# Interface mutations in a minibinder designed against 6-carboxy-5,6,7,8-tetrahydropterin synthase

An arginine, the last of three in a row along a β-strand, was the most distinctive residue of the chosen site on 6-carboxy-5,6,7,8-tetrahydropterin synthase from Acidobacteriota. The site also included the rest of that strand, the N-terminus and a neighbouring, largely nonpolar loop. All structures and binding outcomes described here came from computational prediction, and none was measured.

Target sequence: MKGALKIELGRRYRFAASHRLHSPHLSEDENYRVFGKCNNPHGHGHNYVLEVSFSGGIDPATGMIANLSDLDAFVQRQVLEEFDHRSLNEDVAAFRGKVPTTENLCMEIFRRLKTFHHAKLERIRIEETGKNSFEYAGDHLEESPT

Starting binder sequence (68 residues): DEEEEEVEEYEDFLAKLGKKSLKNTKDPDDVFLYVYFDVDDKDFVIKYEASDDDDDDEGRARIILLRR

Predicted complex (target, then binder):
Amino acid sequence: MKGALKIELGRRYRFAASHRLHSPHLSEDENYRVFGKCNNPHGHGHNYVLEVSFSGGIDPATGMIANLSDLDAFVQRQVLEEFDHRSLNEDVAAFRGKVPTTENLCMEIFRRLKTFHHAKLERIRIEETGKNSFEYAGDHLEESPT
Amino acid sequence: DEEEEEVEEYEDFLAKLGKKSLKNTKDPDDVFLYVYFDVDDKDFVIKYEASDDDDDDEGRARIILLRR
């Protein structure tokens, strides 16, 4: 077993949330033109898939990548408790000043989860539909930490 | 071919690690693993994830990407 360059463990989570894509900086006509059907004032829901990927060492005592169960508890507290079965616009304070696009959702989740101390968060992927997803890996400057 | 043997060793390693990881979760569809390694200046990524047919937590490691 030669040294691997990197080993990543990914976890997949699911939550249901509703949203409306609307910017207070745009007129009503501009909002409809930019966001189309996603500007529906009654909102609409998605079953989001959240994929979290982190890297870490293998714990010699268990043969496992450390921190897996701690990650689950952390994701539950930082993300799922606030987002699941909620309106992103109405129930999540982070979206009072941001349009809850897939991109902004992904970046907000990354911001929350990068504070996990037990492993390096490599990336977050959010799937809104089978054809609409976004992946965010944060700051590229730490790519060569040596 | 030494390249094929080394790739097979990583596939076996990842499958064993994946089975241990599945024992620590109740939903095997929620766990996937990647190992990144190189052989003869080629970069490889092997992914392990649960099978779609979902027979008793079985998963498969397979090559997803070769990098040159």

In the starting model, the binder's first strand paired through backbone hydrogen bonds with the target strand containing Arg12, while its first helix lay against the target's N-terminus and Ile58. Each variant was made from, and compared with, the best design up to that point, termed the baseline.

## The paired strands

F32W replaced a phenylalanine in the binder's first strand that paired with the backbone of target Gly10 and rested against Gly10, Arg11, Arg12 and Glu51. The predicted binding outlook was positive, and the variant became the baseline. Tryptophan kept the same partners, perhaps covering them more fully because glycine leaves room for a broad ring. Elsewhere, binder Leu17 reached target Ile7 and binder Val31 reached target Leu68, while binder Lys47 no longer sat near the like charge of target Arg12.

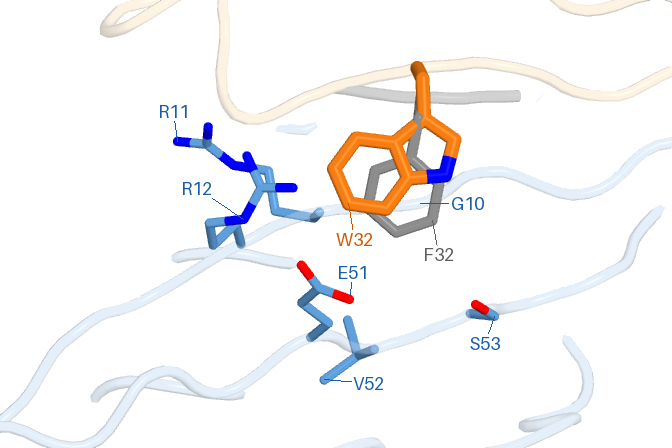
F32W beside target Gly10, Arg11, Arg12 and Glu51, with the old side chain in gray, the new one in orange and target residues in blue. Only one of the repeated predictions is pictured each time, with dashes for its possible hydrogen bonds; only those that persist from model to model count as bonds in the text.

Y34R altered a binder strand residue whose backbone paired with target Glu8. With this mutation, binding was predicted to be much poorer. The binder could not be placed reliably, leaving no contacts to interpret. Arginine might complement a glutamate, but it gave up an aromatic residue well suited to β-structure.

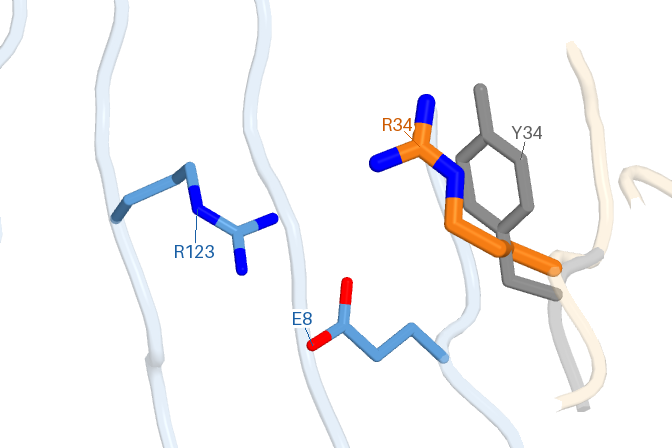
Y34R with target Glu8 and Arg123.

W32H put a smaller, more polar ring where the binder's tryptophan covered target Gly10, Arg11, Arg12 and Glu51. Applied to the baseline, it yielded a far looser predicted binder. No dependable bound arrangement emerged, suggesting that aromaticity without enough nonpolar surface was insufficient here.

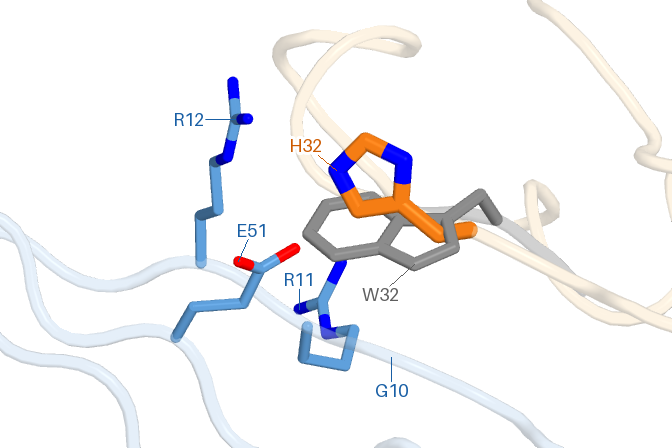
W32H with target Gly10, Arg11, Arg12 and Glu51.

## The first helix and the adjoining strand

S21Q+T25I changed the binder's first helix, where Ser21 hydrogen-bonded to the backbone of target Ile65 and Thr25 touched target Leu68. The computed outlook for binding was favourable, and both mutations were carried forward. Gln21 kept the bond, added one to the backbone of target Ala66 and lay against target Leu9 and Met64, while Ile25 stayed on Leu68. Glutamine's longer reach was a plausible cause, although the mutations were not tested separately.

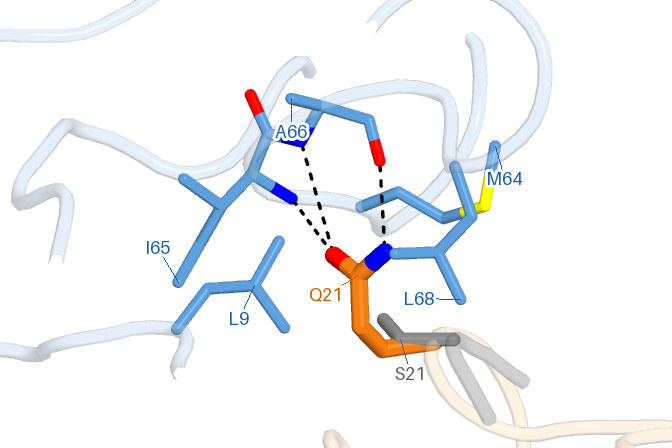
S21Q with target Leu9, Met64, Ile65, Ala66 and Leu68.

Y34R was then made in this baseline, where binder Tyr34 still paired with target Glu8. With arginine in place, binding was expected to be far poorer. This time the backbone pairing was visible, and binder Phe37 and Asp38 gained contacts near the target's N-terminus, but no salt bridge to Glu8 appeared. The contacts did not explain the penalty.

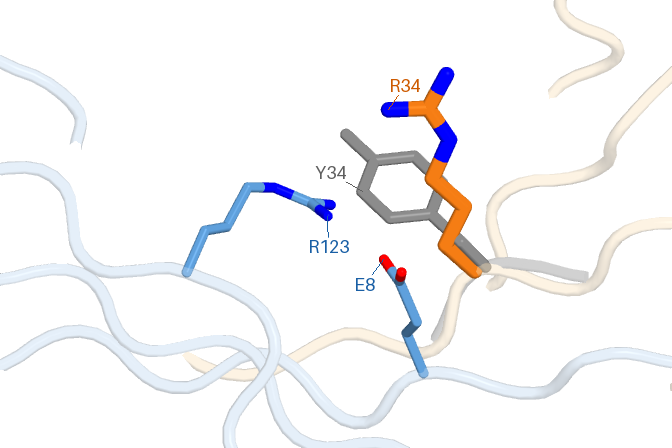
Y34R in the Gln21-containing binder, with target Glu8 and Arg123.

F13L+Q21E changed binder Phe13, which touched target Met1, Leu5, Ile7 and Ile58, and binder Gln21, which bonded to the target's Ile65 and Ala66 backbone. The pair yielded a looser binder in the prediction. Leu13 retained only Met1, whereas Glu21 kept glutamine's contacts. Lost nonpolar coverage was a likely cost, but placing a charge against the target loop may also have contributed.

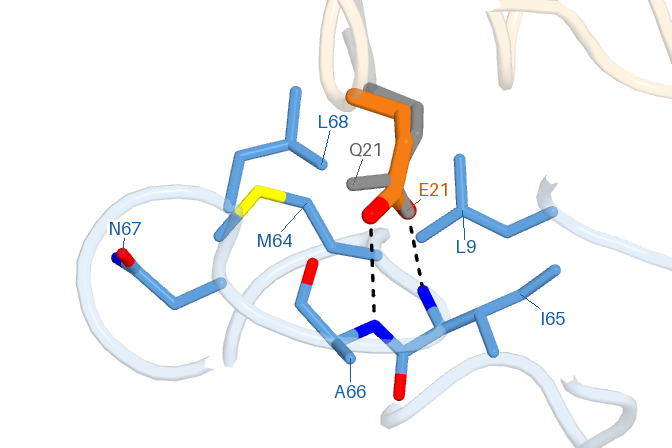
Q21E with target Leu9, Met64, Ile65 and Ala66.

W32I substituted a branched aliphatic residue for the binder's ring over target Gly10, Arg11, Arg12 and Glu51. The modelled binding outlook was strongly negative. Backbone pairing survived, but the side chain met only Arg12, and binder Asp30 lost its salt bridge to that arginine. Isoleucine's preference for strands apparently could not make up for the missing flat surface.

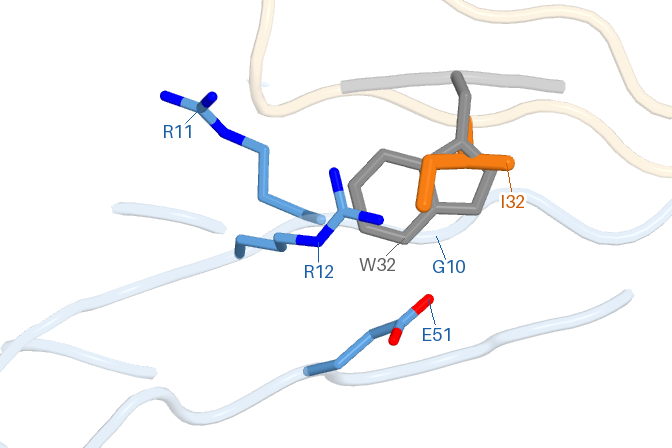
W32I with target Gly10, Arg11, Arg12 and Glu51.

V35W enlarged a binder strand residue that sat against target Leu5 and Ile7. With tryptophan there, binding was predicted to be much weaker. Trp35 touched only Ile7, and binder Phe13 lost target Met1, Leu5 and Ile7. The bulky ring probably crowded a nonpolar cluster shared by the binder's helix and strand.

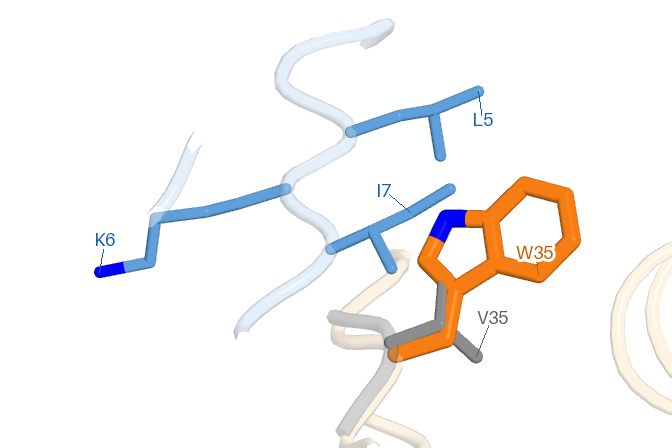
V35W with target Leu5, Lys6 and Ile7.

K20T shortened a binder helix residue in contact with target Gly63. It yielded a binder computed to be about equivalent to the baseline and was not retained. Threonine also met Gly63, so lysine's length and charge seemed dispensable.

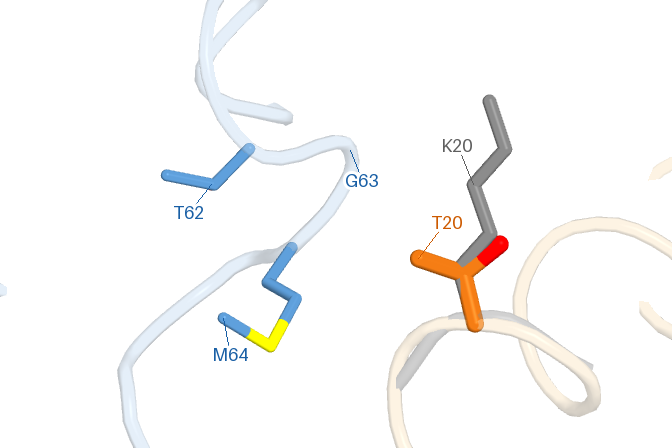
K20T with target Thr62, Gly63 and Met64.

V35E introduced an acid where the binder's valine met target Leu5 and Ile7. The predicted outlook for binding was very unfavourable, and the complex could not be modelled with confidence. A carboxylate would presumably have had to shed water here without finding a polar partner.

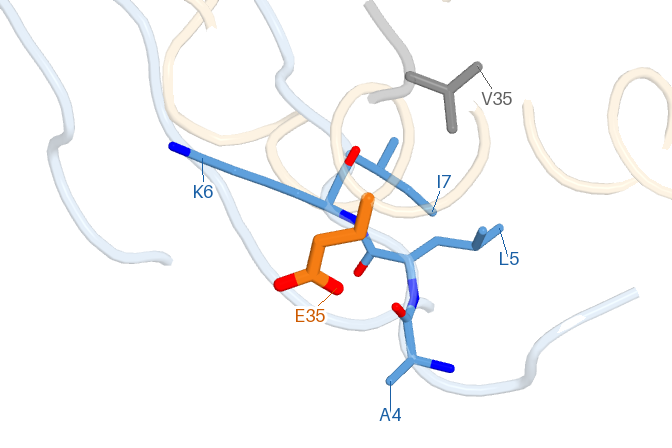
V35E, superimposed on the baseline pose, with target Ala4, Leu5, Lys6 and Ile7.

L17W+V35D altered binder Leu17, on the helix against target Ile7 and Ile58, together with binder Val35, against target Leu5 and Ile7. With both mutations, binding was expected to be far poorer. The binder's position remained uncertain. Aspartate may have repeated glutamate's problem at position 35, but any crowding by Trp17 could not be separated from it.

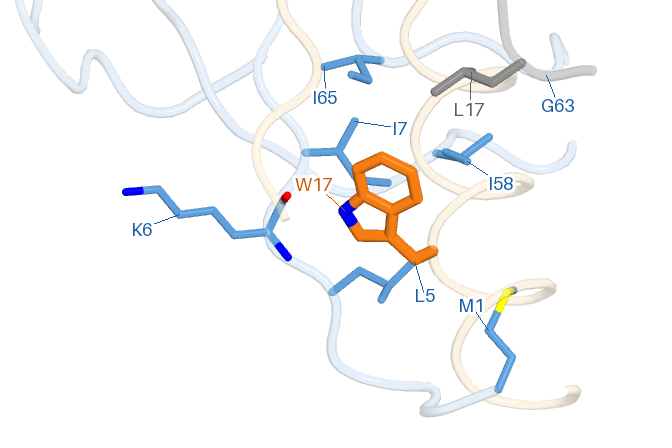
L17W, superimposed on the baseline pose, with target residues including Ile7, Ile58 and Ile65.

Q21N removed a methylene from the binder glutamine that touched target Leu9 and Met64 and bonded to the Ile65 and Ala66 backbone. It yielded a looser predicted binder. Asparagine kept Met64 and Ile65 but lost Leu9 and Ala66. Because the amide was unchanged, reach was the likely difference.

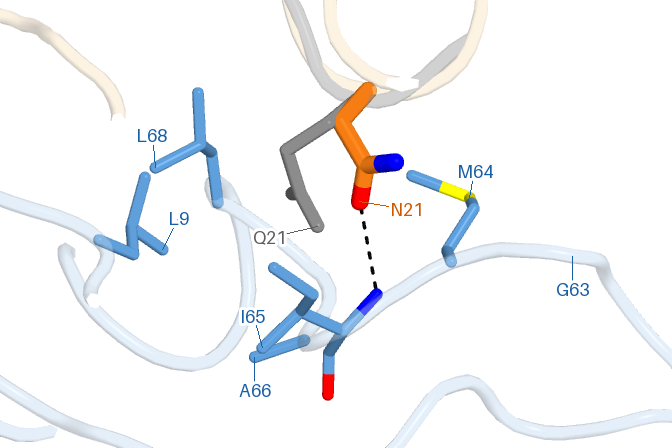
Q21N with target Leu9, Met64, Ile65 and Ala66.

E9K reversed the charge of a binder helix residue that only grazed target Met1. The computed binding outlook was neutral, and the baseline was kept. Lysine made the same marginal contact, consistent with a peripheral position where charge mattered little.

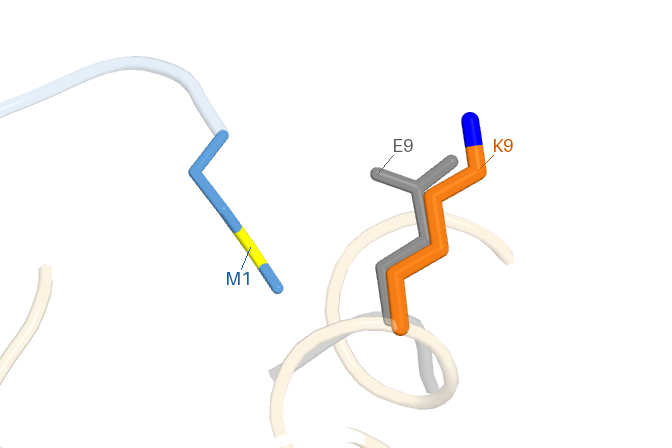
E9K with target Met1.

## The arginine patch and the neighbouring target loop

D30S+W32F changed binder Asp30, a loop residue salt-bridged to target Arg12 and Arg14, and restored phenylalanine over target Gly10, Arg11, Arg12 and Glu51. With this pair, binding was predicted to be poorer. Ser30 kept the backbone pairing with Arg12 and hydrogen-bonded to Arg11, but the salt bridges disappeared, and Phe32 did not reach Glu51. The earlier F32W result implicated the smaller ring, and the lost charge may have added to the cost.

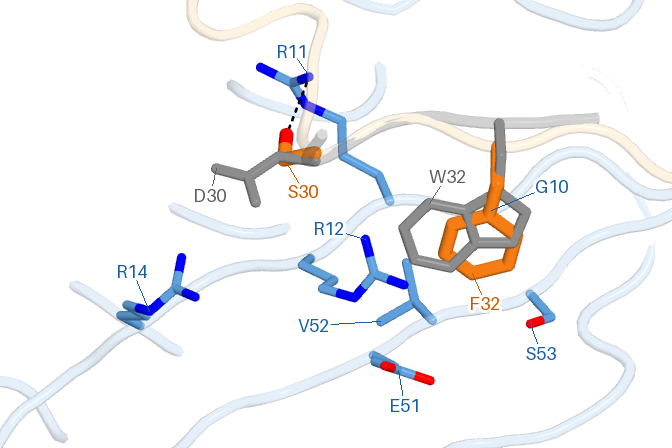
D30S+W32F with target Gly10, Arg11, Arg12, Arg14 and Glu51.

Q21Y placed an aromatic residue where the binder's glutamine met target Leu9, Met64 and the Ile65 and Ala66 backbone. It yielded a tighter predicted binder and became the baseline. Tyrosine preserved those interactions and also reached target Leu68, although binder Phe13, Leu17 and Lys20 lost touch with target Leu5, Ile7 and Gly63, respectively. A ring bearing a hydroxyl probably suited this mixture of nonpolar side chains and exposed backbone.

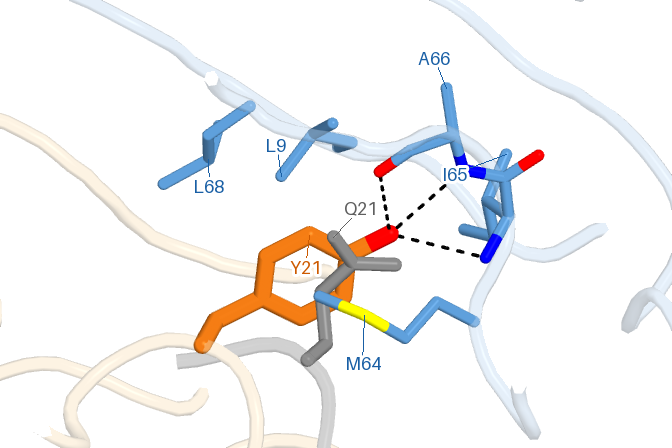
Q21Y with target Leu9, Met64, Ile65, Ala66 and Leu68.

I25L+F37L changed binder Ile25, in the helix and lightly touching target Arg11 and Leu68, and binder Phe37, in the strand and brushing target Ala4 and Leu5. The modelled outlook for binding was strongly negative. Both leucines remained marginal to the interface, so the contacts offered no clear explanation. Either mutation may have disturbed the binder's own packing.

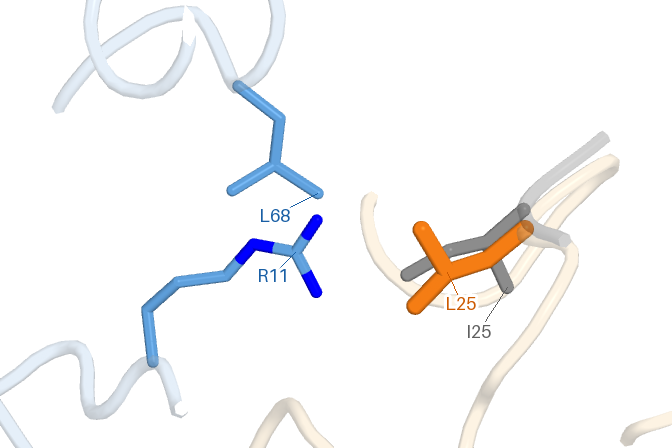
I25L with target Arg11 and Leu68.

## The binder's strands and the loop before them

W32I was repeated in the Tyr21 baseline, again replacing the binder's ring over target Gly10, Arg11, Arg12 and Glu51. With this mutation, binding was expected to be much poorer. Isoleucine now touched Gly10, Arg12 and Glu51, but it still missed Arg11, and the salt bridge from binder Asp30 to Arg12 was again lost. The ring may therefore have helped to position that arginine as well as to cover the surface.

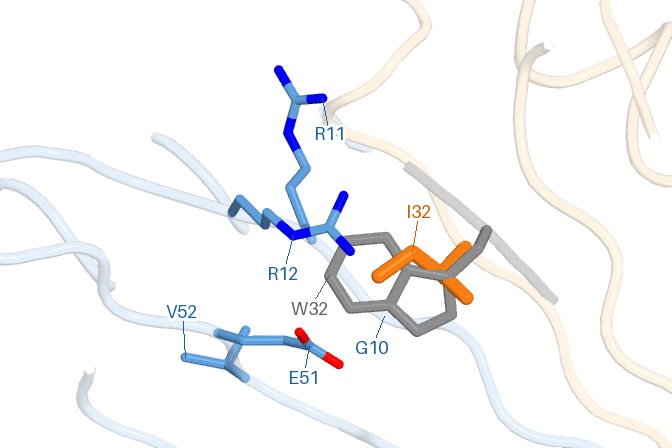
W32I in the Tyr21-containing binder, with target Gly10, Arg11, Arg12 and Glu51.

Y48L altered a residue in the binder's second strand that had no persistent contact with the target. It yielded a far looser binder in the prediction. Leucine likewise stayed off the interface, but binder Leu17 lost target Ile58, and binder Lys20 gained target Thr62 and Gly63. These shifts suggested an indirect effect, perhaps because Tyr48 supported the helix.

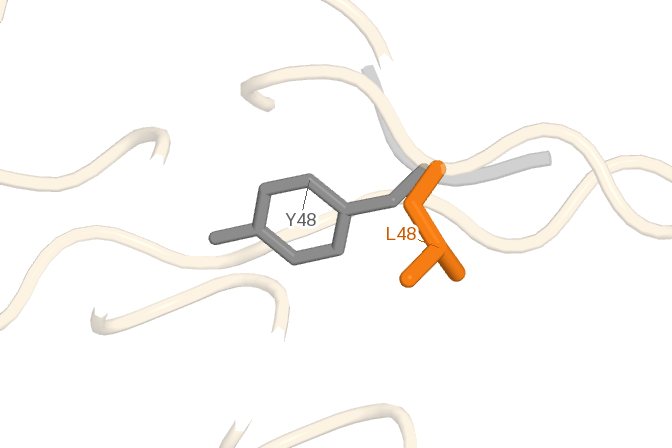
Y48L, with no target residue near enough to be shown.

D30P+D38Y replaced binder Asp30, which made backbone hydrogen bonds to target Arg11 and Arg12 and salt bridges to Arg12 and Arg14, and binder Asp38, a strand residue that skimmed target Leu5. The predicted binding outlook was very poor. Tyr38 settled against Leu5, but Pro30 made only glancing contacts, even as binder Asp29 took up a salt bridge to Arg14. Proline lacks both a charge and a backbone NH, making it the likelier cause, although it was not tested alone.

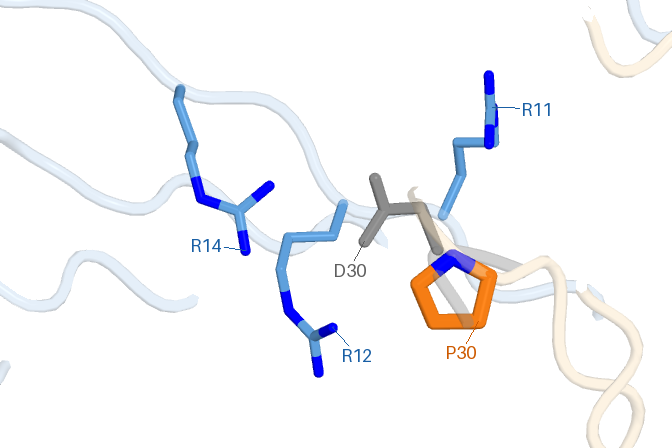
D30P with target Arg11, Arg12 and Arg14.

## The interface as a whole

The best design was the baseline established by Q21Y. It differed from the start by S21Y+T25I+F32W and was predicted to bind far better, with a confidently modelled interface.

Final binder sequence: DEEEEEVEEYEDFLAKLGKKYLKNIKDPDDVWLYVYFDVDDKDFVIKYEASDDDDDDEGRARIILLRR

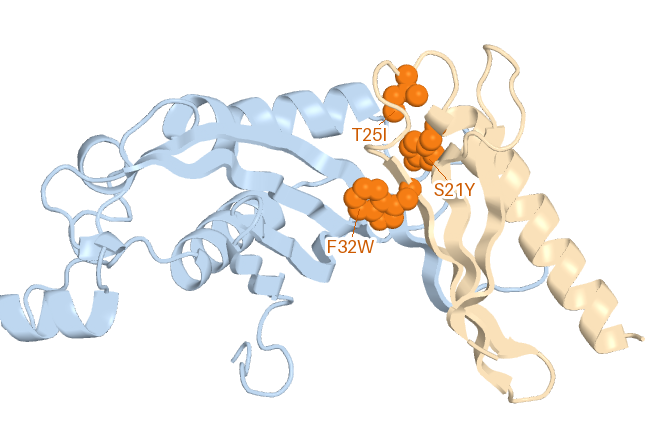
The final complex, with the target in pale blue, the binder in pale orange and the side chains that differ from the start as orange spheres.

The predictions favoured a binder that paired with the target backbone from Leu5 to Arg12, using binder positions 30, 32, 34 and 36. Position 32 did best with a broad aromatic residue, tryptophan, over target Gly10. Position 21 did best with a long side chain able both to cover nonpolar surface and to hydrogen-bond to the target loop, with tyrosine ahead of glutamine. Position 35 suited a compact nonpolar residue beside target Ile7, and position 34 favoured tyrosine over arginine. Paired mutations suggested, less firmly, keeping binder Asp30 beside target Arg12 and Arg14, and binder Phe13 against the target's N-terminal nonpolar residues.

Binder positions 9 and 20 tolerated the mutations tried. The predictions argued against histidine or isoleucine at 32, bulk or negative charge at 35, a short side chain at 21 and, probably, proline at 30. They also favoured preserving binder Tyr48 and the Ile25 and Phe37 pair, whose replacement was costly despite little or no contact with the target.